Antibody Fv design against a plasmid maintenance system killer protein

Target, a plasmid maintenance system killer protein from Spirosomataceae (possibly one domain of it): MIIEFDNDDLYNYYLGSFKGKPKFPMAVQNQFRKVVSLFQTASSFSEIKKINSLRIHPLKRDLMGYYSARINDQYRLIFELKSEENGDEVLEIIIIEDLTDYH

Starting Fv, with its heavy (H:) and light (L:) chains each numbered sequentially: VH: QVQLLQGGAGLLKPSETLSLTCAVYGGLSDDFYLSWIRQPPGKGLEWIGEIEDEGNTLYNPSLESRISISVDTSKNQVFLRVRFVTAADTAVYFCSGENTYGGVYVATAIWGQGTMVTVSS VL: DIVMTQSPLSLPVTPGEPASISCRSSQSYVNMLGRQILVWYLQKPGQAPHLLIYLASNRASGVPGRFSGSGSGTDFTLKISRVEVEDVGVYYCMQVSRTEDTFGQGTKLEIK

Modelled complex:
């Protein structure tokens, strides 16, 4: 799937080029890169939803329209799913929004 | 296909309790979300409140003391109760729920047909 | 309390012409992502409302491409590039906060 970042810090973490004081433990950063790479290699959103360890689910209330995926027991990846038409094809785009400590 | 079917009494006297039902054809999902919205005749929409799959409720602060929203998951039904009604509660009452479009979850995407409630003297 | 103000309240349009509806919030509410959740609905005559736009700019399934949403902060806009007769009805914006949903007062779109 196509991956876009709406968060420059997370884009830099994904590339391994983040400069400044780290906001996340290295184990979280490594798992984050693994999960995003998994999304990139998957052909559809339905494929990643079948991965039980990710516990992908829609968010509600003032986070309506966003999804959560598990990074570990403490961290969640927040993202948006968009569908765009390109001729006769439908493209699914994941927009990475936030990596958050969630209790 | 998910459809919302509404039921309940339409004519009330002041001080009575309004009770409405919203039946979810196709069943409640594991991630269900339902809202109640009302519309006084010739006026705009007003959000009443919501209930979601963990049983958490949230109410319009101006109505909170009189509102109760509940669910019976065995019957796939959501309920609205409004206590101590007055003529100001005369409105069409809608329930609204989530739907999924191409894998994208969208709350308040489907609406019931509406139930007209009249509070008379 | 957040108040959502729509402009205009009445919008007569000739078919084939563009239309623009403004929605302004009395205060900017942002969620934990720094985003505002803004929704647009159309209520056609004698019908329940139906979803047009979510997340300020995303079209719901089955909504024609002539509808587009934009905006941020306190100012949001719904545009119809070419109005069709079937587009008549009342358009509502709604802002979602942590504690409540707040509708605008509605914009009645009519054929001129």
């Amino acid at each position: 799937m196509i991956i876009e970042f709406d968060n420059d810090d997370l884009y830099n973490y994904y590339l391994g080029s983040f400069k400044g004081k780290p906001k996340f433990p290295m184990a979280v950063q490594n798992q984050f890169r693994k999960v995003v790479s998994l999304f990139q290699t998957a052909s559809s959103f339905s494929e990643i939803k079948k991965i039980n360890s990710l516990r992908i689910h829609p968010l509600k209330r003032d986070l309506m329209g966003y999804y959560s995926a598990r990074i570990n027991d403490q961290y969640r990846l927040i993202f948006e799913l968009k569908s765009e038409e390109n001729g006769d094809e439908v493209l699914e785009i994941i927009i990475i929004e936030d990596l958050t400590d969630y209790h | 296909q998910v459809q919302l079917l509404q039921g309940g009494a339409g004519l009330l006297k002041p001080s009575e309790t309004l009770s409405l039902t919203c039946a979810v054809y196709g069943g409640l999902s594991d991630d269900f979300y339902l809202s109640w919205i009302r519309q006084p005749p010739g006026k705009g929409l007003e959000w009443i409140g919501e209930i979601e799959d963990e049983g958490n409720t949230l109410y319009n602060p101006s109505l909170e003391s009189r509102i109760s929203i509940s669910v019976d998951t065995s019957k796939n039904q959501v309920f609205l109760r409004v206590r101590f009604v007055t003529a100001a509660d005369t409105a069409v009452y809608f329930c609204s729920g989530e739907n999924t479009y191409g894998g994208v979850y969208v709350a308040t995407a489907i609406w019931g047909q509406g139930t007209m409630v009249t509070v008379s003297s | 309390d957040i108040v959502m103000t729509q402009s205009p309240l009445s919008l007569p349009v000739t078919p084939g012409e563009p239309a623009s509806i403004s929605c302004r919030s009395s205060q900017s509410y942002v969620n934990m992502l720094g985003r505002q959740i803004l929704v647009w609905y159309l209520q056609k005559p004698g019908q329940a409302p139906h979803l047009l736009i979510y997340l300020a700019s995303n079209r719901a399934s089955g909504v024609p491409g002539r509808f587009s949403g934009s905006g941020s902060g306190t100012d949001f806009t719904l545009k119809i590039s070419r109005v069709e007769v079937e587009d008549v009805g009342v358009y509502y914006c709604m802002q979602v906060s942590r504690t409540e949903d707040t509708f605008g007062q509605g914009t009645k779109l009519e054929i001129k």

All structures and binding effects here were computed rather than measured, and they may be mistaken.

The first candidate made the change H:Y105E in CDR-H3, where the tyrosine lay against the target's Pro58 (target residues carry no prefix). It was predicted to bind neither more nor less strongly than the starting design, which remained the baseline. The glutamate left Pro58 and only grazed Tyr67, while L:Arg35 picked up a salt bridge to Glu80. The ring's contact with the proline was probably worth little, or its loss was offset.

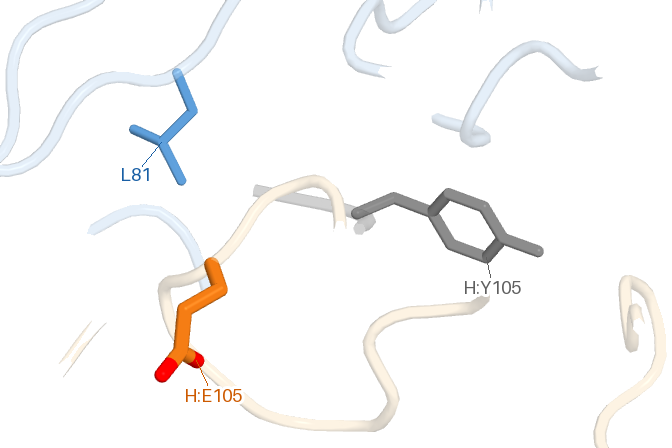
H:Y105E near the target's Leu81, with the old binder laid onto the new pose, the old side chain in gray, the new one in orange and target residues in blue. Each close-up shows one of several predicted models, with close polar atoms joined by dashes; the text follows the consensus of the predictions, so the two can differ.

The next candidate combined L:N31R and L:I37F in CDR-L1. L:Asn31 had hydrogen-bonded to the backbone of Asp62 and touched Asp62 and Leu63, while L:Ile37 rested on Asp62 and Met64. The modelled complex appeared far less stable than the baseline. No reliable pose emerged, so the new contacts could not be read. Two larger side chains may have crowded this target loop, but neither could be blamed alone.

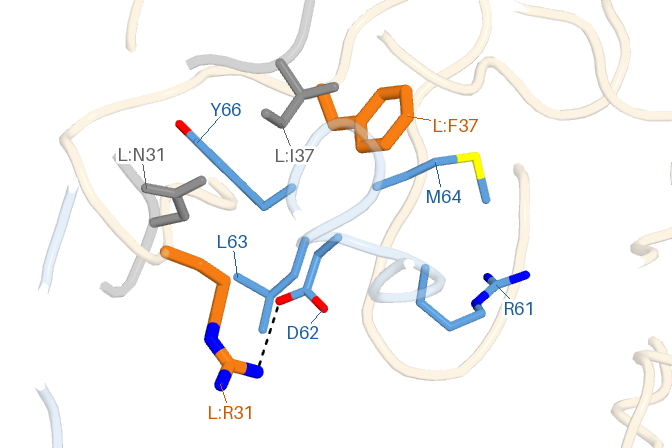
L:N31R and L:I37F with target residues Arg61 through Met64 and Tyr66.

H:A107N and L:E100R altered both CDR3 loops. The alanine had touched Met64, and the glutamate had only brushed Arg61. The prediction for the pair was far better binding, and it became the baseline. H:Asn107 lay against Lys60 and Met64 and hydrogen-bonded to the backbone of Arg61, while L:Arg100 bonded to Arg61 through its own backbone. Extra hydrogen bonds around Arg61 plausibly helped, though the credit could not be divided. Charge attraction was an unlikely explanation, since a positive residue had replaced a negative one beside a target arginine.

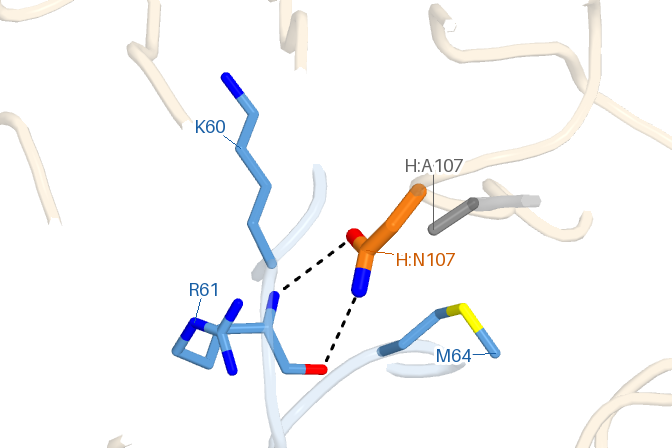
H:A107N with the target's Lys60, Arg61 and Met64.

H:Y105W was then paired with L:R35I. H:Tyr105 now touched Pro58 and Lys60, and L:Arg35 in CDR-L1 lay against Tyr66, hydrogen-bonded to it and formed a salt bridge with Glu80. The computed binding call was a loss, and the baseline stayed. The tryptophan kept both contacts and added a backbone-to-backbone hydrogen bond with Gly65. The isoleucine still touched Tyr66 but could make neither polar interaction, which was the likelier cost.

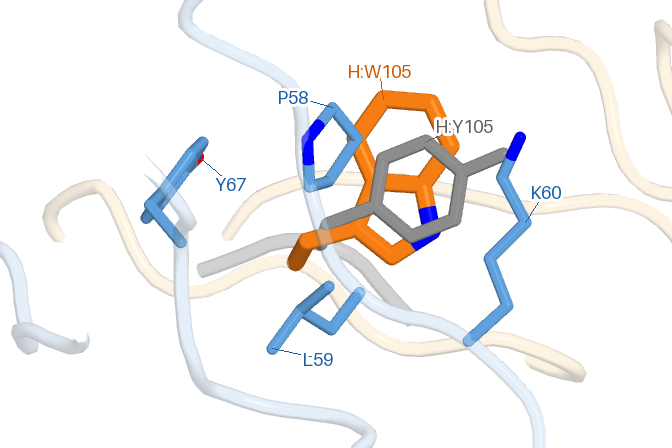
H:Y105W with the target's Pro58, Leu59, Lys60 and Tyr67.

Another candidate carried H:N107D and L:L55K. The asparagine had touched Lys60 and Met64 and bonded to the Arg61 backbone, and the CDR-L2 leucine had rested on Met64. Built from the baseline, this variant was predicted to be the weaker binder and was dropped. L:Lys55 reached Tyr66 and formed a salt bridge with Glu80, but H:Asp107 held no lasting contact. Aspartate lacks asparagine's side-chain hydrogen-bond donor, and both changes gave up contact with Met64, which together may have outweighed the new ion pair.

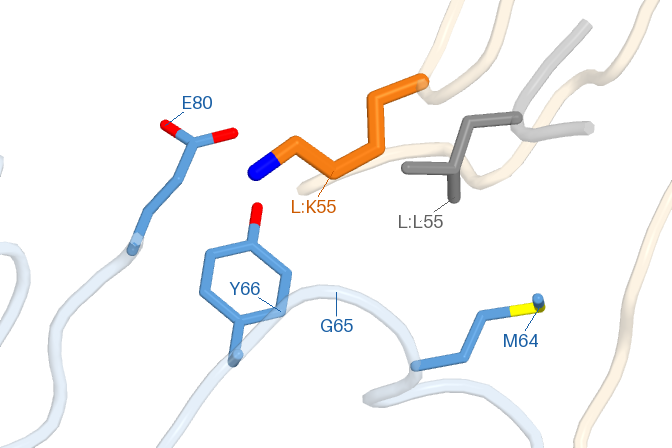
L:L55K with the target's Met64, Gly65, Tyr66 and Glu80.

H:Y105F came with L:R98F in CDR-L3. The tyrosine had lain on Pro58 and Lys60, while the arginine had only skimmed Arg61 and Asp62. Carrying both, the modelled complex appeared far less stable, and neither was kept. H:Phe105 touched Pro58 and Tyr67, L:Phe98 sat against Asp62, and the binder shifted, losing the bond from H:Asn107 to Arg61. Since H:105 had tolerated glutamate earlier, suspicion fell more on placing a nonpolar ring against the charged Asp62.

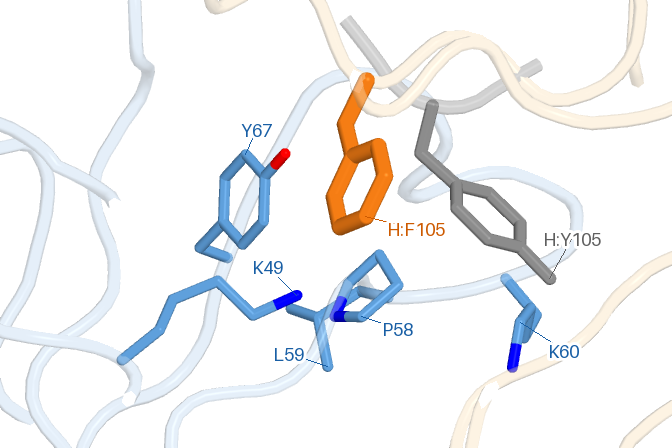
H:Y105F with the target's Lys49, Pro58, Leu59, Lys60 and Tyr67.

The single change L:L33Y replaced a CDR-L1 leucine that touched Leu63, Tyr66 and Asp98. In a word, the predicted result was better, and this candidate became the baseline. The tyrosine kept those contacts, extended to Ile78 and Glu97, and hydrogen-bonded to Asp98. It seemed well matched to a mixed patch, with a ring to cover the hydrophobic residues and a hydroxyl for the acidic edge. The gain came despite H:Tyr33 and H:Asn107 losing their hydrogen bonds to Arg61.

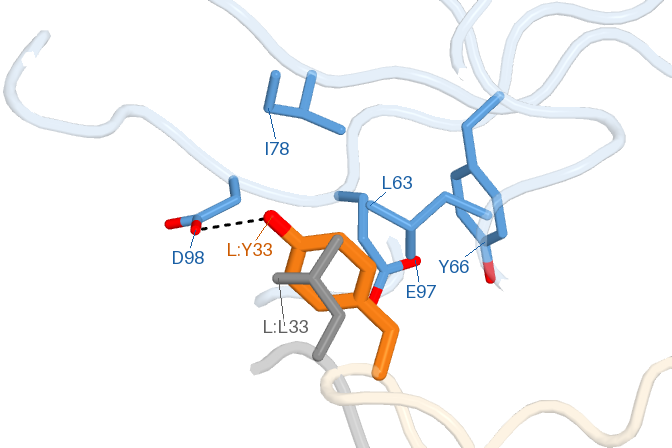
L:L33Y with the target's Leu63, Tyr66, Ile78, Glu97 and Asp98.

L:Y33I and L:S97G followed. L:Tyr33 had spanned the patch from Leu63 to Asp98, and L:Ser97 in CDR-L3 had bonded to Arg61 through its backbone. The computed call on binding was a large loss, so the baseline stood. Glycine preserved the backbone bond. Isoleucine still reached Tyr66, Ile78 and Asp98 but lost Leu63, Glu97 and the hydrogen bond. The shorter, branched side chain probably filled the patch poorly, although glycine may also have loosened its own loop.

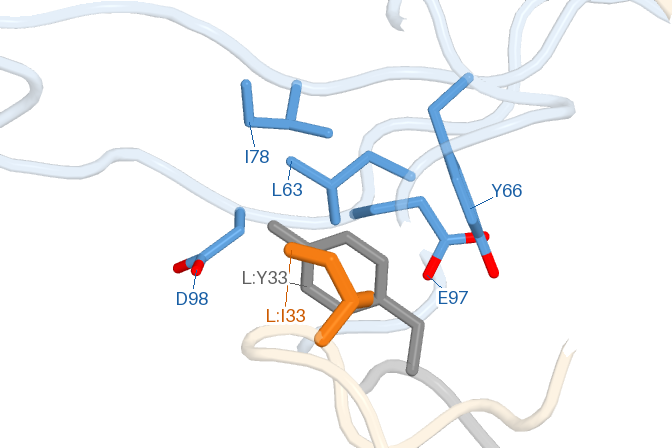
L:Y33I with the target's Leu63, Tyr66, Ile78, Glu97 and Asp98.

L:R98P was built from the baseline on its own, replacing the arginine at the fringe of Arg61 and Asp62. It was expected to be the weaker binder and was set aside. Proline made the same faint contacts, so these did not explain the result. The pose moved, however, and H:Asp31 lost Pro58, H:Gly103 lost Tyr67 and H:Val106 lost Met64. Phenylalanine here had also come with a shift, suggesting that this position influenced how CDR-L3 seated the binder.

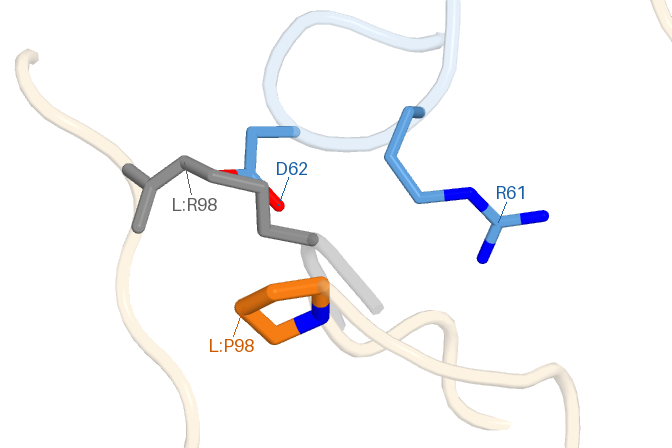
L:R98P with the target's Arg61 and Asp62.

The next pair was L:R35L and L:V96Y. The arginine had lain on Tyr66 and paired with Glu80, and the CDR-L3 valine had touched Arg61. The predicted complex looked far less stable than the baseline, which was retained. Leucine kept Tyr66 without the salt bridge, and L:Tyr96 touched both Arg61 and Met64. H:Asp31 and H:Phe32 lost their backbone bonds to Lys60. As with isoleucine, removing the charge at L:35 was a plausible cost, and the bulkier tyrosine may have disturbed the fit too.

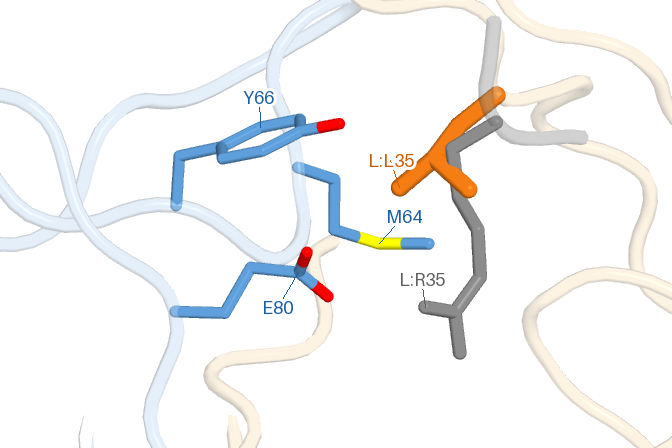
L:R35L with the target's Met64, Tyr66 and Glu80.

H:V104K put a lysine in CDR-H3 where valine had rested on Leu81. The one-word summary of its predicted binding was worse, and it was not carried forward. The lysine found no stable partner, and the binder moved, breaking heavy-chain backbone bonds to Lys60 and Tyr67 while the light chain gained contacts around Glu80. A flexible, charged side chain was probably a poor substitute in a small hydrophobic contact.

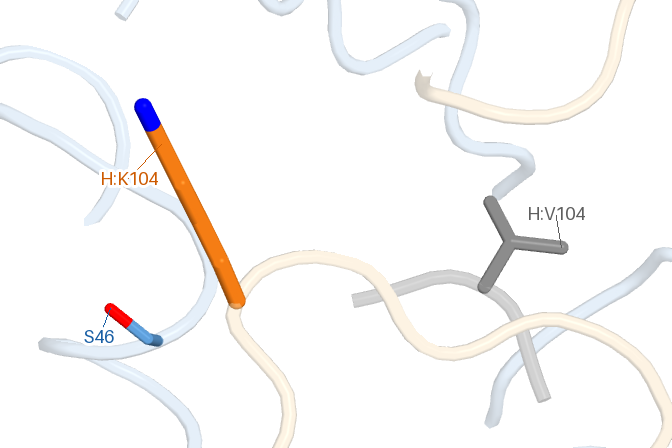
H:V104K near the target's Ser46, with the old binder laid onto the new pose.

H:Y105H exchanged the tyrosine on Pro58 and Lys60 for a smaller ring. The computed binding call was essentially no change, and the tyrosine stayed. Histidine kept Pro58 and traded Lys60 for Tyr67, while H:Phe32 lost its backbone bond to Lys60. Together with the glutamate result, this suggested a tolerant position, and it pointed toward the partner changes in the tryptophan and phenylalanine candidates.

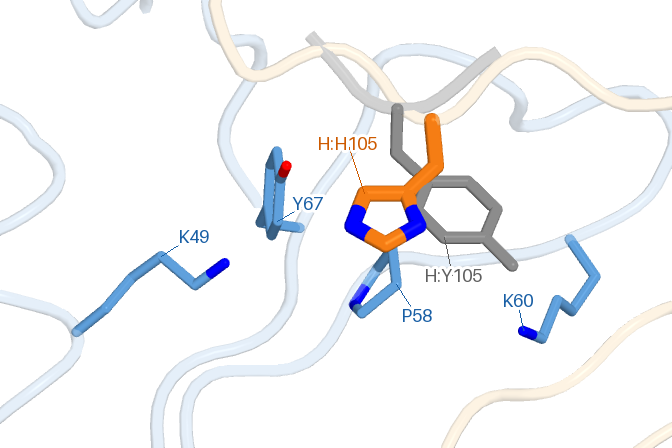
H:Y105H with the target's Lys49, Pro58, Lys60 and Tyr67.

L:I37F and L:V39L enlarged two CDR-L1 residues. The isoleucine had touched Asp62 and Met64, and the valine had just reached Met64. This variant was predicted to bind more weakly than the baseline and was discarded. L:Phe37 kept Met64 but lost Asp62, L:Leu39 made no consistent contact, and L:Leu55 came off Met64. Both candidates with phenylalanine at L:37 had now fallen back, hinting at limited room there, although it was never tested alone.

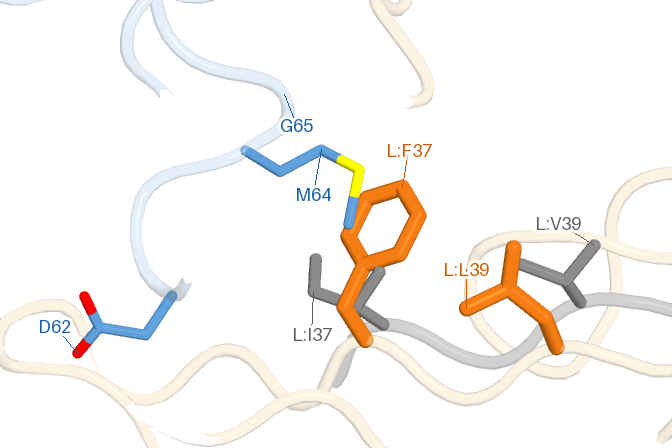
L:I37F and L:V39L with the target's Asp62, Met64 and Gly65.

H:E50R reversed the charge of a CDR-H2 glutamate that lay against Arg61 and formed a salt bridge with it. With this change, the modelled complex appeared far less stable, and the glutamate was kept. The new arginine sat close to Arg61, the pose shifted, and H:Leu58 lost its contact with that residue. H:Glu52 formed a salt bridge with Arg61, but this apparently could not make up for turning an attraction into a repulsion.

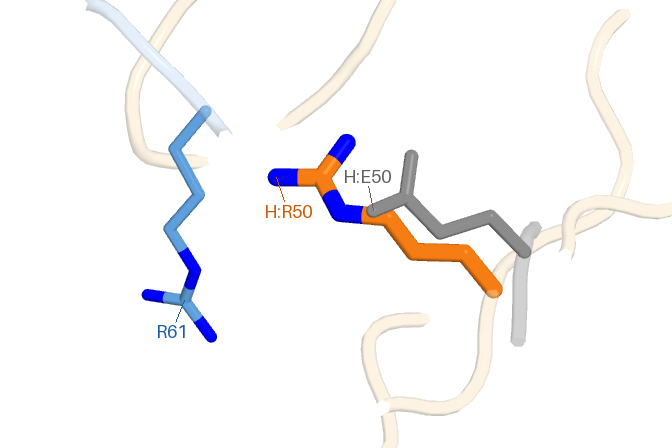
H:E50R with the target's Arg61.

L:I37T was combined with L:N58Y in CDR-L2. The isoleucine had touched Asp62 and Met64, while the asparagine had no persistent target contact in this baseline. Put in a word, predicted binding was better, and the pair became the new baseline. L:Tyr58 hydrogen-bonded to Glu80 and lay against Glu80 and Lys82, while L:Thr37 kept only Asp62. The pose shifted, with L:Asn31 bonding to Tyr66 and L:Arg35 pairing with Asp6. The tyrosine's longer reach and the threonine's small, polar side chain could both have helped.

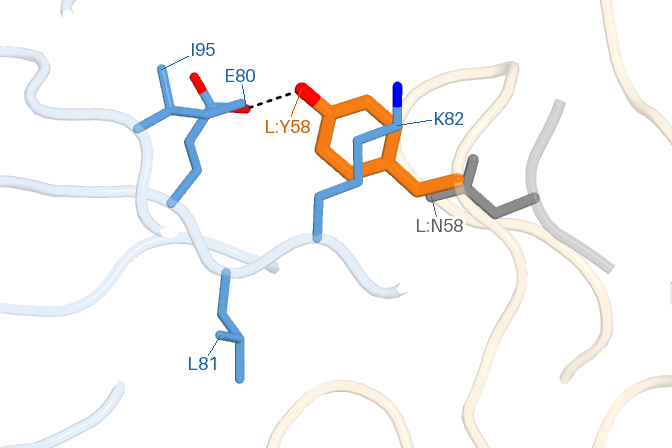
L:N58Y with the target's Glu80, Leu81, Lys82 and Ile95.

A further candidate joined H:D31E with L:Y33I. The CDR-H1 aspartate now touched His57, and the tyrosine still covered its patch and bonded to Asp98. The predicted call was a large loss of binding, and the baseline was unchanged. H:Glu31 kept His57 and added Pro58. L:Ile33 again gave up Leu63, Glu97 and the hydrogen bond, and L:Asn31 lost its bond to Tyr66. A similar drop beside a different partner made the isoleucine the likelier cause.

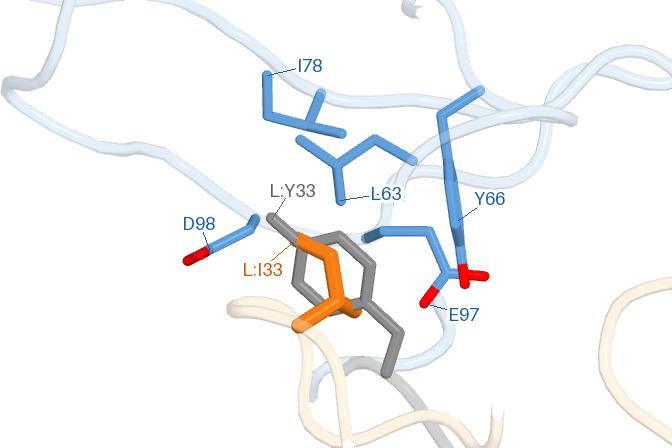
L:Y33I, from the candidate with H:D31E, among the target's Leu63, Tyr66, Ile78, Glu97 and Asp98.

L:Y33K alone replaced the tyrosine that touched Leu63, Tyr66, Ile78, Glu97 and Asp98. Against the baseline, it was predicted to be much the weaker binder and was not kept. Lysine touched only Tyr66 and Glu97 and formed no salt bridge despite the nearby acids. The pose shifted, and L:Arg35 lost its pairing with Asp6. The patch seemed to need hydrophobic coverage and a well-placed hydroxyl more than a positive charge.

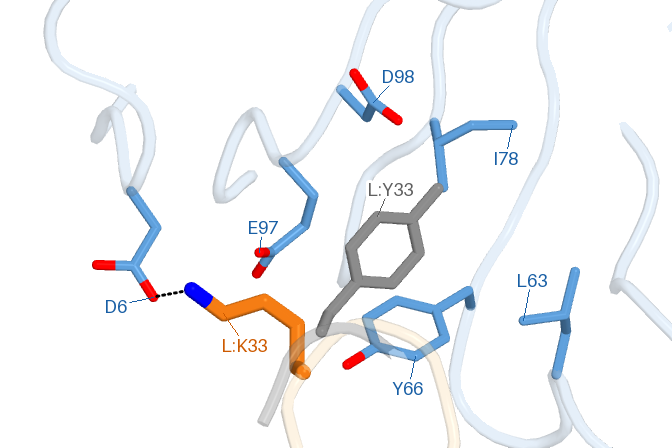
L:Y33K with the target's Asp6, Leu63, Tyr66, Ile78, Glu97 and Asp98.

The best design overall carried H:A107N, L:L33Y, L:I37T, L:N58Y and L:E100R. It was predicted to bind far better than the start, with a confidently modelled interface.

Final Fv: VH: QVQLLQGGAGLLKPSETLSLTCAVYGGLSDDFYLSWIRQPPGKGLEWIGEIEDEGNTLYNPSLESRISISVDTSKNQVFLRVRFVTAADTAVYFCSGENTYGGVYVNTAIWGQGTMVTVSS VL: DIVMTQSPLSLPVTPGEPASISCRSSQSYVNMYGRQTLVWYLQKPGQAPHLLIYLASYRASGVPGRFSGSGSGTDFTLKISRVEVEDVGVYYCMQVSRTRDTFGQGTKLEIK

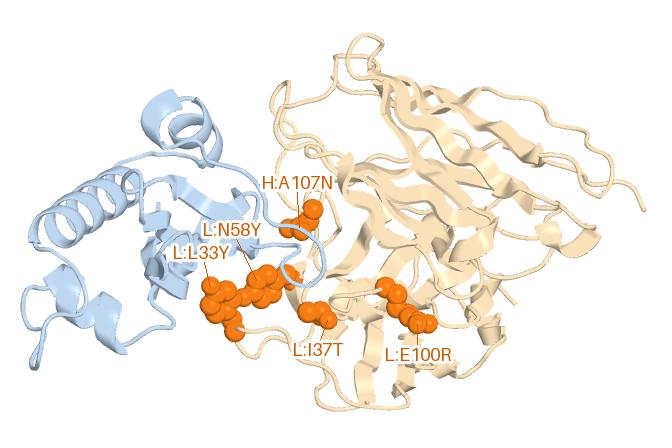
The whole final complex, with the target in pale blue, the binder in pale orange and the side chains that differ from the start as orange spheres.

The predictions favored a binder that met the target's Lys60 and Arg61 with acidic side chains and backbone hydrogen bonds. H:Glu50 and L:Asp101 paired with Arg61, H:Glu52 and H:Asp53 paired with Lys60, and the backbones of L:Ser97 and L:Arg100 bonded to Arg61. On the neighboring surface, they favored tyrosine at L:33 to cover Leu63, Tyr66 and Ile78 and bond to Asp98, with arginine at L:35 to reach Asp6 and Glu80. L:Tyr58 near Glu80 and Lys82 was favored together with a small L:Thr37 by Asp62. H:Asn107 and L:Arg100 were likewise supported only as a pair, and the asparagine's own contacts did not persist in the final model.

H:105 appeared tolerant but offered no gain. The predictions argued against a positive charge at H:50, lysine at L:33 or H:104, and proline at L:98. With less certainty, because these came in pairs, they also argued against isoleucine at L:33, aliphatic residues at L:35, and phenylalanine at L:37 or L:98.